Reading the interface of a minibinder for a YdhG-like protein

The target, a YdhG-like domain-containing protein: MNNEIHNYIQKQKSPQKDICRRLRRLIFKTIPGVKEEMKWGVPVFAGGKFYIGALKKQVNLGFSVKGLAKKEAALFEGGGKLMRHIKIGTLKDIDEKRIVKLLKMVNKKSKCEKNCF

The starting minibinder, 79 residues long: MAPYREFMEQYKRTGRVSKATLRRVAEELGFEADDETLDAILAYLRDNDLEKNQDAPEEELRQAFSIILDMGEIVVDER

Co-folded model of the target and the binder:
């Protein structure tokens, strides 16, 4: 589908490669038709509402917290005012029900479709 | 002047960005970054072609820096 994102994921080592694949599938399953593009060296979804970042020891699933209540933003890791993440170190750490809930909440509530910031 | 716009103007004008400017961007976006983290982010930016985003609207610049900084909080731990 998107060759740039496929290539990004394919070049990752395990377990990051498999985590990225699972997260990408989960995003599309949760938000059919979501826009997917390579930006700033990582896959970005829904105009900046989400990103997948493969790092040395983990994968970040990134979420725009712009427009969320303080309690909602506190569900995520990181200190950013506009972008935060959940950390996924292994396939076992993928809690699909939790991630789907977070994806739906942010997709609905975040003011981040084209102009995330 | 917003720090992320200053960042892009420095880059557009000179091909470089100061660590001091990047620190102000990080602070505005709610990130705490030491010198080692800022150096890693500068290297990441150099490797990932800022050229495509030089004329981006302010909102896209904020998105870019928020994503990069959110990742940067973690990248340094691997050094």
């Amino acid at each position: 589908m998107n060759n740039e994102i496929h290539n990004y994921i394919q070049k990752q080592k395990s377990p990051q490669k498999d985590i990225c694949r699972r997260l990408r599938r989960l995003i599309f399953k949760t938000i059919p038709g979501v826009k997917e593009e390579m930006k700033w060296g990582v896959p970005v979804f829904a105009g900046g509402k989400f990103y997948i970042g493969a790092l040395k020891k983990q994968v970040n699933l990134g979420f725009s917290v712009k427009g969320l209540a303080k309690k909602e933003a506190a569900l995520f890791e990181g200190g950013g005012k506009l972008m935060r993440h959940i950390k996924i170190g292994t396939l076992k750490d993928i809690d699909e029900k939790r991630i789907v809930k977070l994806l739906k909440m942010v997709n609905k509530k975040s003011k981040c479709e084209k102009n995330c910031f | 002047m917003a720090p992320y716009r200053e960042f892009m103007e420095q880059y557009k004008r000179t091909g470089r960005v100061s660590k001091a400017t990047l620190r102000r961007v990080a602070e505005e976006l709610g990130f705490e970054a030491d010198d080692e983290t800022l150096d890693a982010i500068l290297a990441y930016l150099r490797d990932n072609d800022l050229e495509k985003n030089q004329d981006a609207p302010e909102e896209e610049l904020r998105q870019a820096f928020s994503i990069i900084l959110d990742m940067g909080e973690i990248v340094v731990d691997e050094r």

The target site spans strands carrying V42, Y51, L55, M83 and H85, and loops carrying W40, K81 and F117. The binder meets it mainly through helix 4. All structures and binding effects here are computed predictions, and none should be taken as a measurement.

Each round edits the binder's parent sequence, meaning the best design so far. Edits carry forward only where stated.

Round 1. On helix 4, R62 touches target F117 and E78 makes a backbone hydrogen bond to target K56. Could R62M with E78Y give a tighter hold?

Prediction: No, the hold stays similar. M62 still meets F117, while Y78 has no lasting contact, suggesting that the K56 bond is dispensable here.

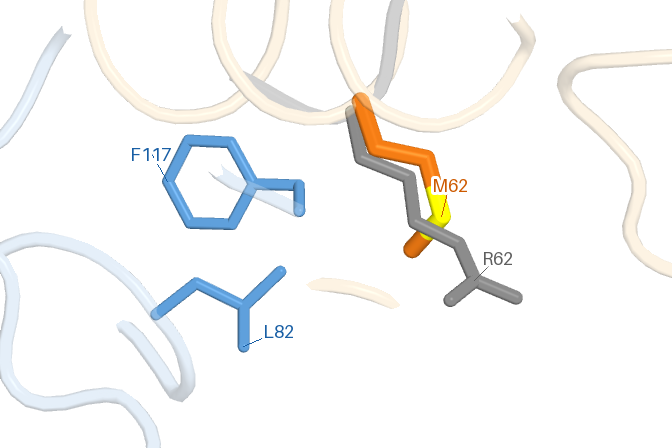
R62M near target L82 and F117, with the old side chain gray, the new one orange and target residues blue. In every panel, a dashed line is a polar contact in that particular model; the text follows the consensus of the predictions, so the two can differ.

Round 2. Y44 on helix 3 and I68 on helix 4 lie against target W40, Y44 also bonding to its backbone; R62 touches target F117. Which binds more strongly, the Y44V, R62W, I68Y variant or the parent sequence?

Prediction: The parent sequence. The variant cannot be placed reliably. Disturbing two partners of W40 may be responsible.

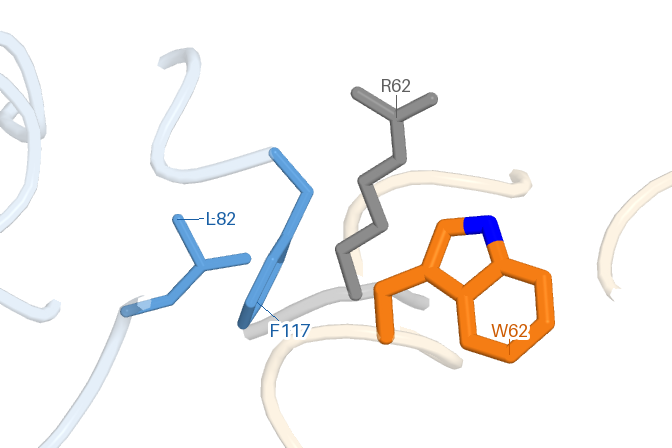
R62W near target L82 and F117.

Round 3. On helix 4, S66 touches target F117, and D70 hydrogen-bonds to target Y51 and H85. Is binding preserved with S66W and D70W?

Prediction: No, it is greatly reduced, and the binder's position is uncertain. Tryptophan probably cannot replace the small carboxylate as a hydrogen-bond acceptor.

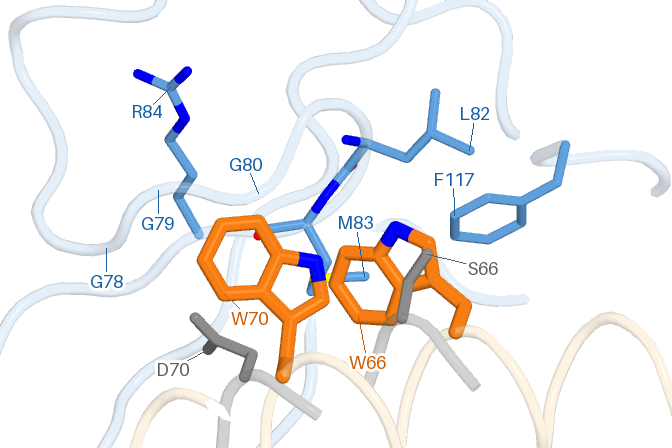
D70W and S66W overlaid on the parent's pose, near target M83, R84 and F117.

Round 4. Could R62T and D70L, replacing the partners of target F117 and of target Y51 and H85, tighten the hold?

Prediction: No, a far looser hold, with no dependable arrangement. Leucine is near aspartate in size, which points toward lost polar bonds, though R62T may contribute.

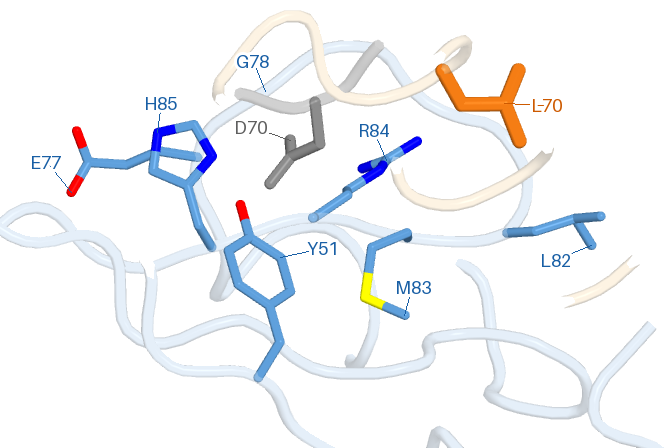
D70L overlaid on the parent's pose, near target Y51 and H85.

Round 5. On helix 4, Q63 bonds to the backbone of target G47 and touches target F117, while A64 meets target W40. How does Q63L with A64M rank against the parent sequence?

Prediction: The variant appears stronger, and both edits carry forward. L63 nestles among target W40, C116 and F117, and M64 rests on W40, which gains hydrogen bonds from binder D49 and N53. Together, the nonpolar side chains probably cover this aromatic patch better.

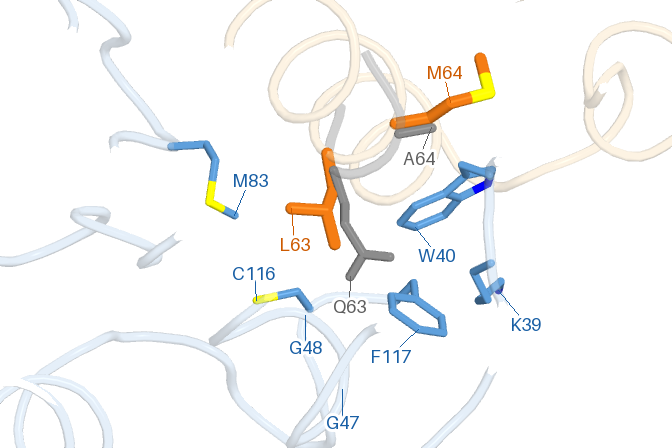
Q63L and A64M near target W40, C116 and F117.

Round 6. Loop residue F31 rests on target G80, and S66 now only grazes target L82 and M83. Is binding preserved with F31V and S66T?

Prediction: No, it is reduced. T66 engages target L82, M83 and F117, but V31 scarcely reaches G80, and binder Y44 and D49 lose contacts with target W40. The losses seem to outweigh the gains.

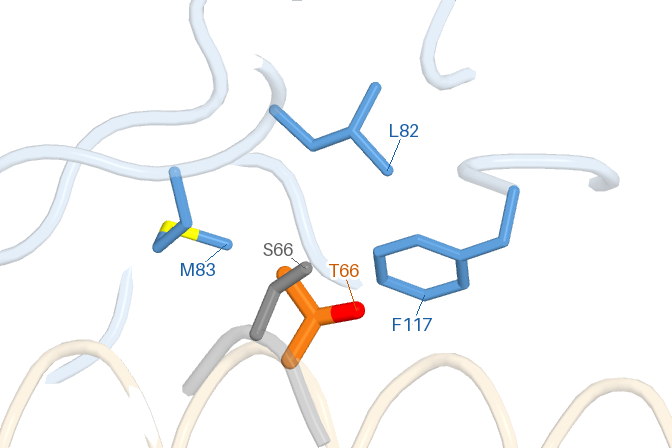
S66T near target L82, M83 and F117.

Round 7. M71 on helix 4 lies across target V42, Y51 and L55. D70 bonds to target Y51 and H85, and S66 skims target L82 and M83. Could S66Y, D70Y and M71I tighten the hold?

Prediction: No, it is far looser. No trustworthy placement emerges, as in the earlier rounds replacing D70.

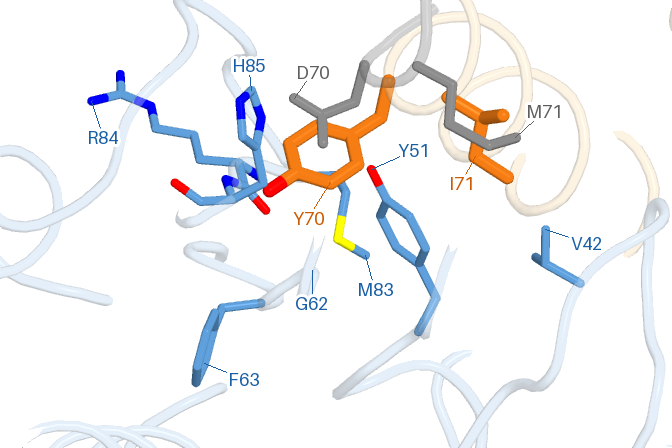
D70Y and M71I overlaid on the parent's pose, near target V42, Y51 and H85.

Round 8. I74 and V75 on helix 4 only brush target L55. Which binds more strongly, the I74A, V75L variant or the parent sequence?

Prediction: The variant, by a wide margin, and both edits carry forward. A74 settles against L55, L75 still only brushes it, and binder D77 reaches target K57, although some contacts with target W40 lapse. Small alanine may let the helix sit closer, and both new residues favor helices, so neither edit alone gets the credit.

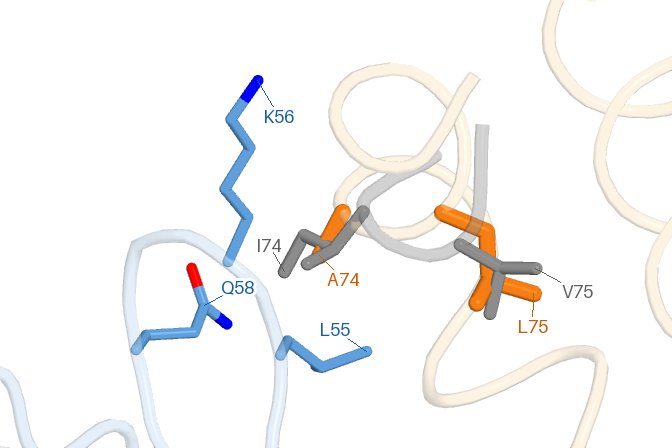
I74A and V75L near target L55, K56 and Q58.

Round 9. Loop residue N48 touches target G41, and E59 on helix 4 grazes target K66, N115 and C116. Is binding preserved with N48Q and E59N?

Prediction: Yes, essentially unchanged. Q48 meets target W40 and bonds to the G41 backbone, while N59 contacts target N115 and F117. These polar contacts may merely replace ones with water.

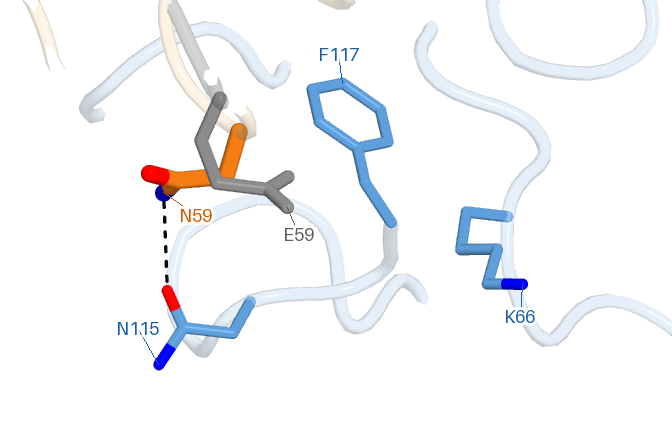
E59N near target K66, N115 and F117.

Round 10. R62 touches target L82, near the like charge of target K66. M64 contacts target K39, W40 and F117, and M71 spans target V42, Y51 and L55. Could R62I, M64D and M71N tighten the hold?

Prediction: No, it is far looser. D64 forms a salt bridge with K39 and a hydrogen bond with W40 but leaves F117. N71 keeps only Y51, and I62 hardly reaches L82. The polar gains apparently cannot repay the lost nonpolar packing.

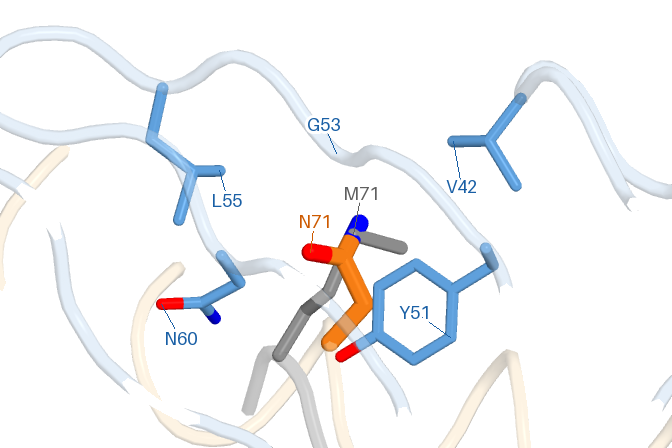
M71N near target V42, Y51 and L55.

Round 11. On helix 2, E27 grazes target K81 and E28 bonds to it through the binder's backbone. How does E27V with E28L rank against the parent sequence?

Prediction: They look equivalent. V27 makes no stable contact, and L28 keeps the bond, which presumably needs no particular side chain.

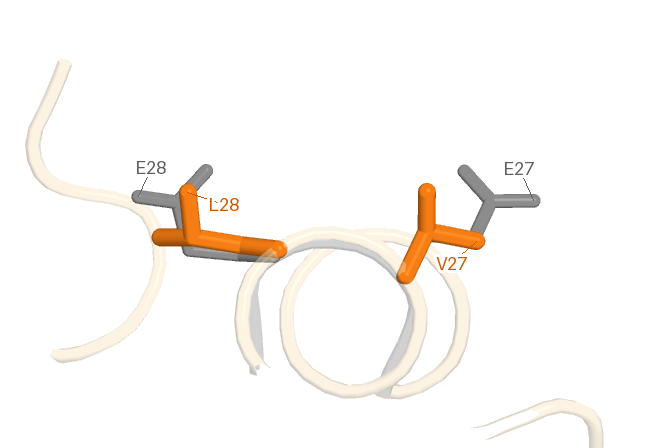
E28L and E27V, with no target residue near enough to draw.

Round 12. In the binder's loops, G30 skims target G79 to K81 and D49 has no steady partner; M71 covers target V42, Y51 and L55. Is binding preserved with G30Q, D49Q and M71V?

Prediction: No, it is greatly reduced. V71 reaches only Y51, and Q49 remains unengaged. Q30 touches K81, but the backbone bonds from binder E28 and L29 to K81 disappear. Either the shorter side chain at 71 or the lost flexibility of glycine could be responsible.

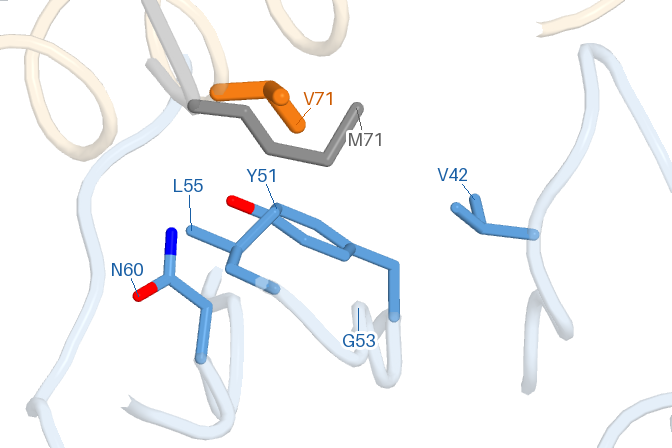
M71V near target V42, Y51 and L55.

Round 13. D70 bonds to target Y51 and H85, and D77, further along helix 4, touches target K56 and K57. Could D70L and D77S tighten the hold?

Prediction: No, it is far looser, with no reliable placement. D70L has now fared badly beside two different edits, making it the likelier cause.

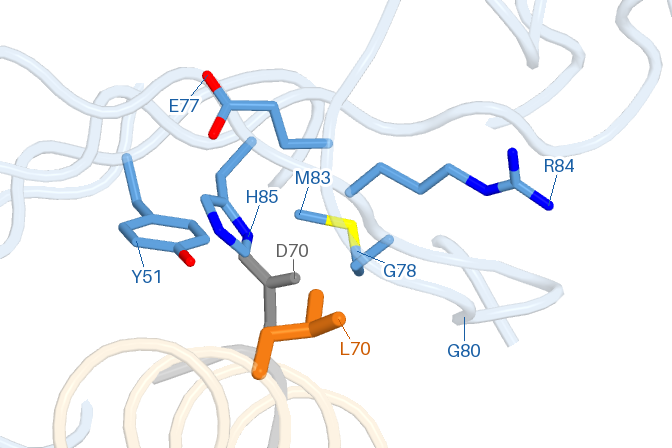
D70L near target Y51, M83 and H85.

Round 14. Loop residue N53 hydrogen-bonds to target W40, E27 grazes target K81, and S66 skims target L82 and M83. Which binds more strongly, the E27D, N53V, S66L variant or the parent sequence?

Prediction: The parent sequence. L66 fits against target L82, M83 and F117, but V53 touches W40 without bonding, D27 has no steady partner, and the backbone bonds to K81 vanish. The lost hydrogen bonds may cost more than the packing adds.

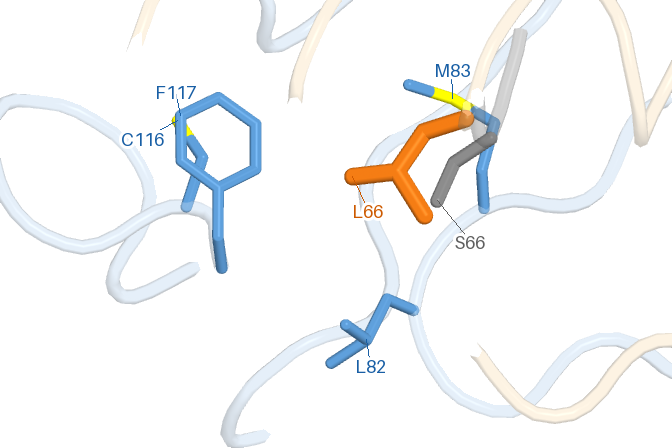
S66L near target L82, M83 and F117.

Round 15. L29 on helix 2 pairs backbone to backbone with target K81, and Y44 bonds to the backbone of target W40. Is binding preserved with L29Y and Y44M?

Prediction: No, it falls sharply. Y29 keeps its bond and adds target L82, but M44, lacking a hydroxyl, disengages. Binder E28, A74 and D77 also lose contacts, suggesting a wider shift that either edit might cause.

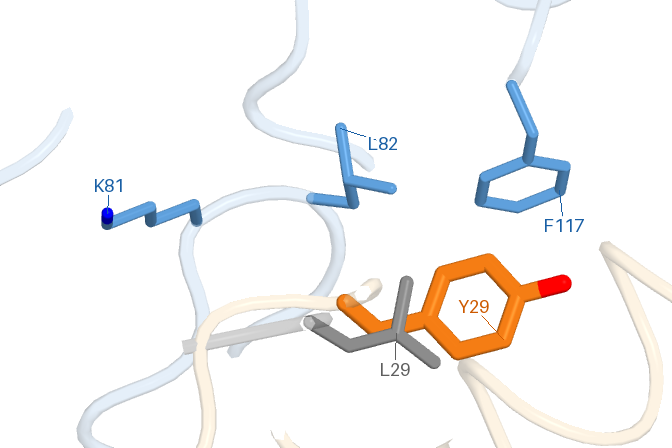
L29Y near target K81, L82 and F117.

Round 16. G30 skims target G79 to K81, and D70 bonds to target Y51 and H85. Could G30Q with D70Y give a tighter hold?

Prediction: No, a far looser one, and the geometry is unresolved. Tyrosine is probably too bulky for the aspartate's place, although G30Q remains suspect too.

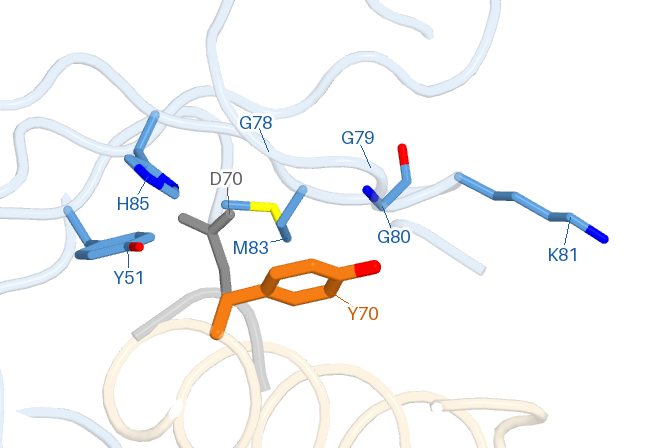
D70Y near target Y51, M83 and H85.

Round 17. E59 grazes target K66, N115 and C116, while D70 and M71 meet the strands around target Y51. How does the E59M, D70E, M71H variant rank against the parent sequence?

Prediction: The parent sequence binds far more strongly, and the variant finds no convincing position. Glutamate keeps the charge but may be too long, or polar histidine may suit the nonpolar patch poorly.

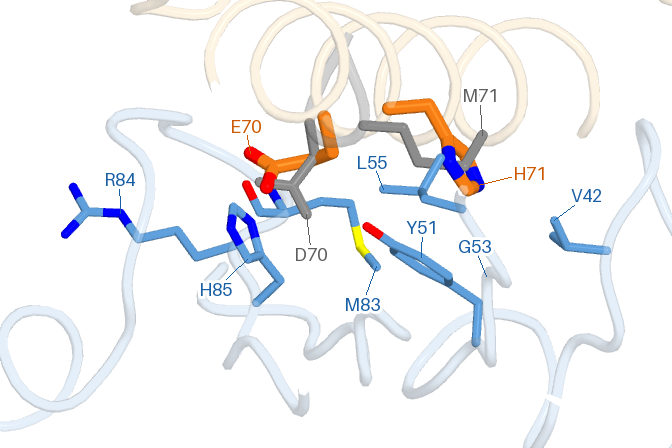
D70E and M71H near target V42, Y51, L55 and H85.

Round 18. N53 bonds to target W40, A74 touches target L55, and E78 bonds to the backbone of target K56. Is binding preserved with N53V, A74L and E78L?

Prediction: No, it is reduced. All three still touch those partners, and L74 adds target Q58, but both hydrogen bonds go and binder D77 leaves target K57. The lost bonds, renewed bulk at 74, or both may explain this.

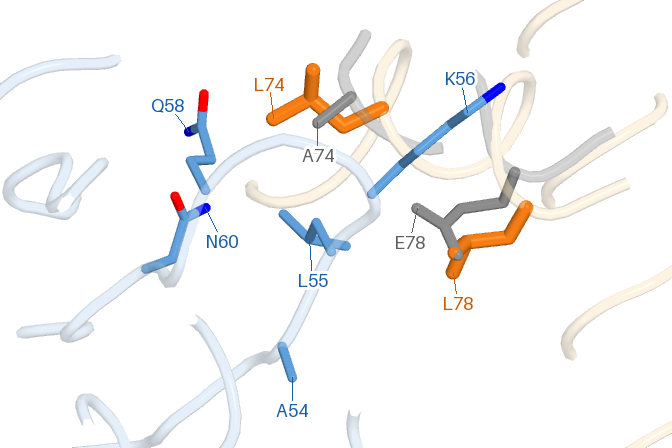
E78L and A74L near target L55, K56 and Q58.

Round 19. A2 in a loop and I41 on helix 3 have no lasting target contact, while R62 touches target L82 close to target K66. Could A2S, I41V and R62V tighten the hold?

Prediction: Yes, a tighter hold, and all three edits carry forward. V62 lies against target F117, while S2 and V41 remain unengaged. Removing a positive charge near K66 plausibly helps, but R62V is not tested alone, and the earlier variant containing R62M shows no gain.

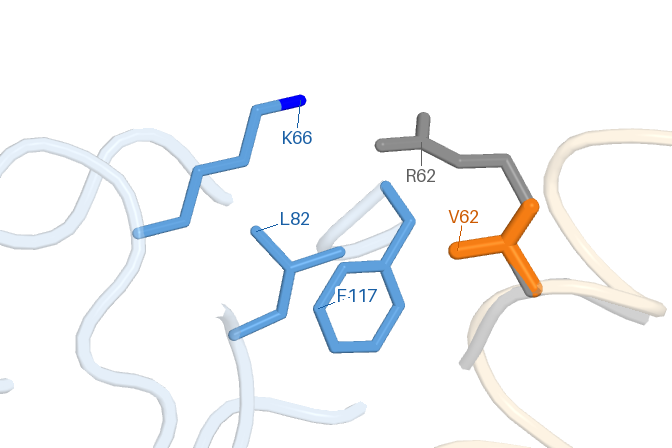
R62V near target K66, L82 and F117.

The best design overall combines A2S, I41V, R62V, Q63L, A64M, I74A and V75L. Its interface is modelled with confidence, and it is predicted to bind far better than the start.

Its sequence: MSPYREFMEQYKRTGRVSKATLRRVAEELGFEADDETLDAVLAYLRDNDLEKNQDAPEEELVLMFSIILDMGEALVDER

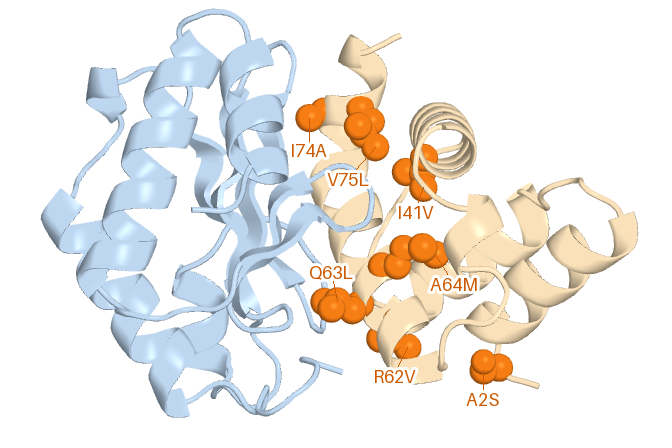
The final complex, with the target pale blue, the binder pale orange and side chains that differ from the start as orange spheres.

The predictions favor an interface carried by helix 4, with aspartate at binder position 70 bonding to target Y51 and H85, and a long, nonpolar methionine at 71 spanning target V42, Y51 and L55. Every variant replacing either ranks far lower, though always with other edits present. They also favor nonpolar side chains at binder 62 to 64 against target W40 and F117, and a small residue at 74, paired with leucine at 75, beside target L55.

Around this core, the predictions favor keeping the hydrogen bonds from binder Y44 and N53 to target W40, and the backbone bonds from binder 28 and 29 to target K81, along with the neighboring binder G30 and F31. They argue against bulky or nonpolar residues at 70, shorter or polar ones at 71, and enlarging 66 simply to add contacts.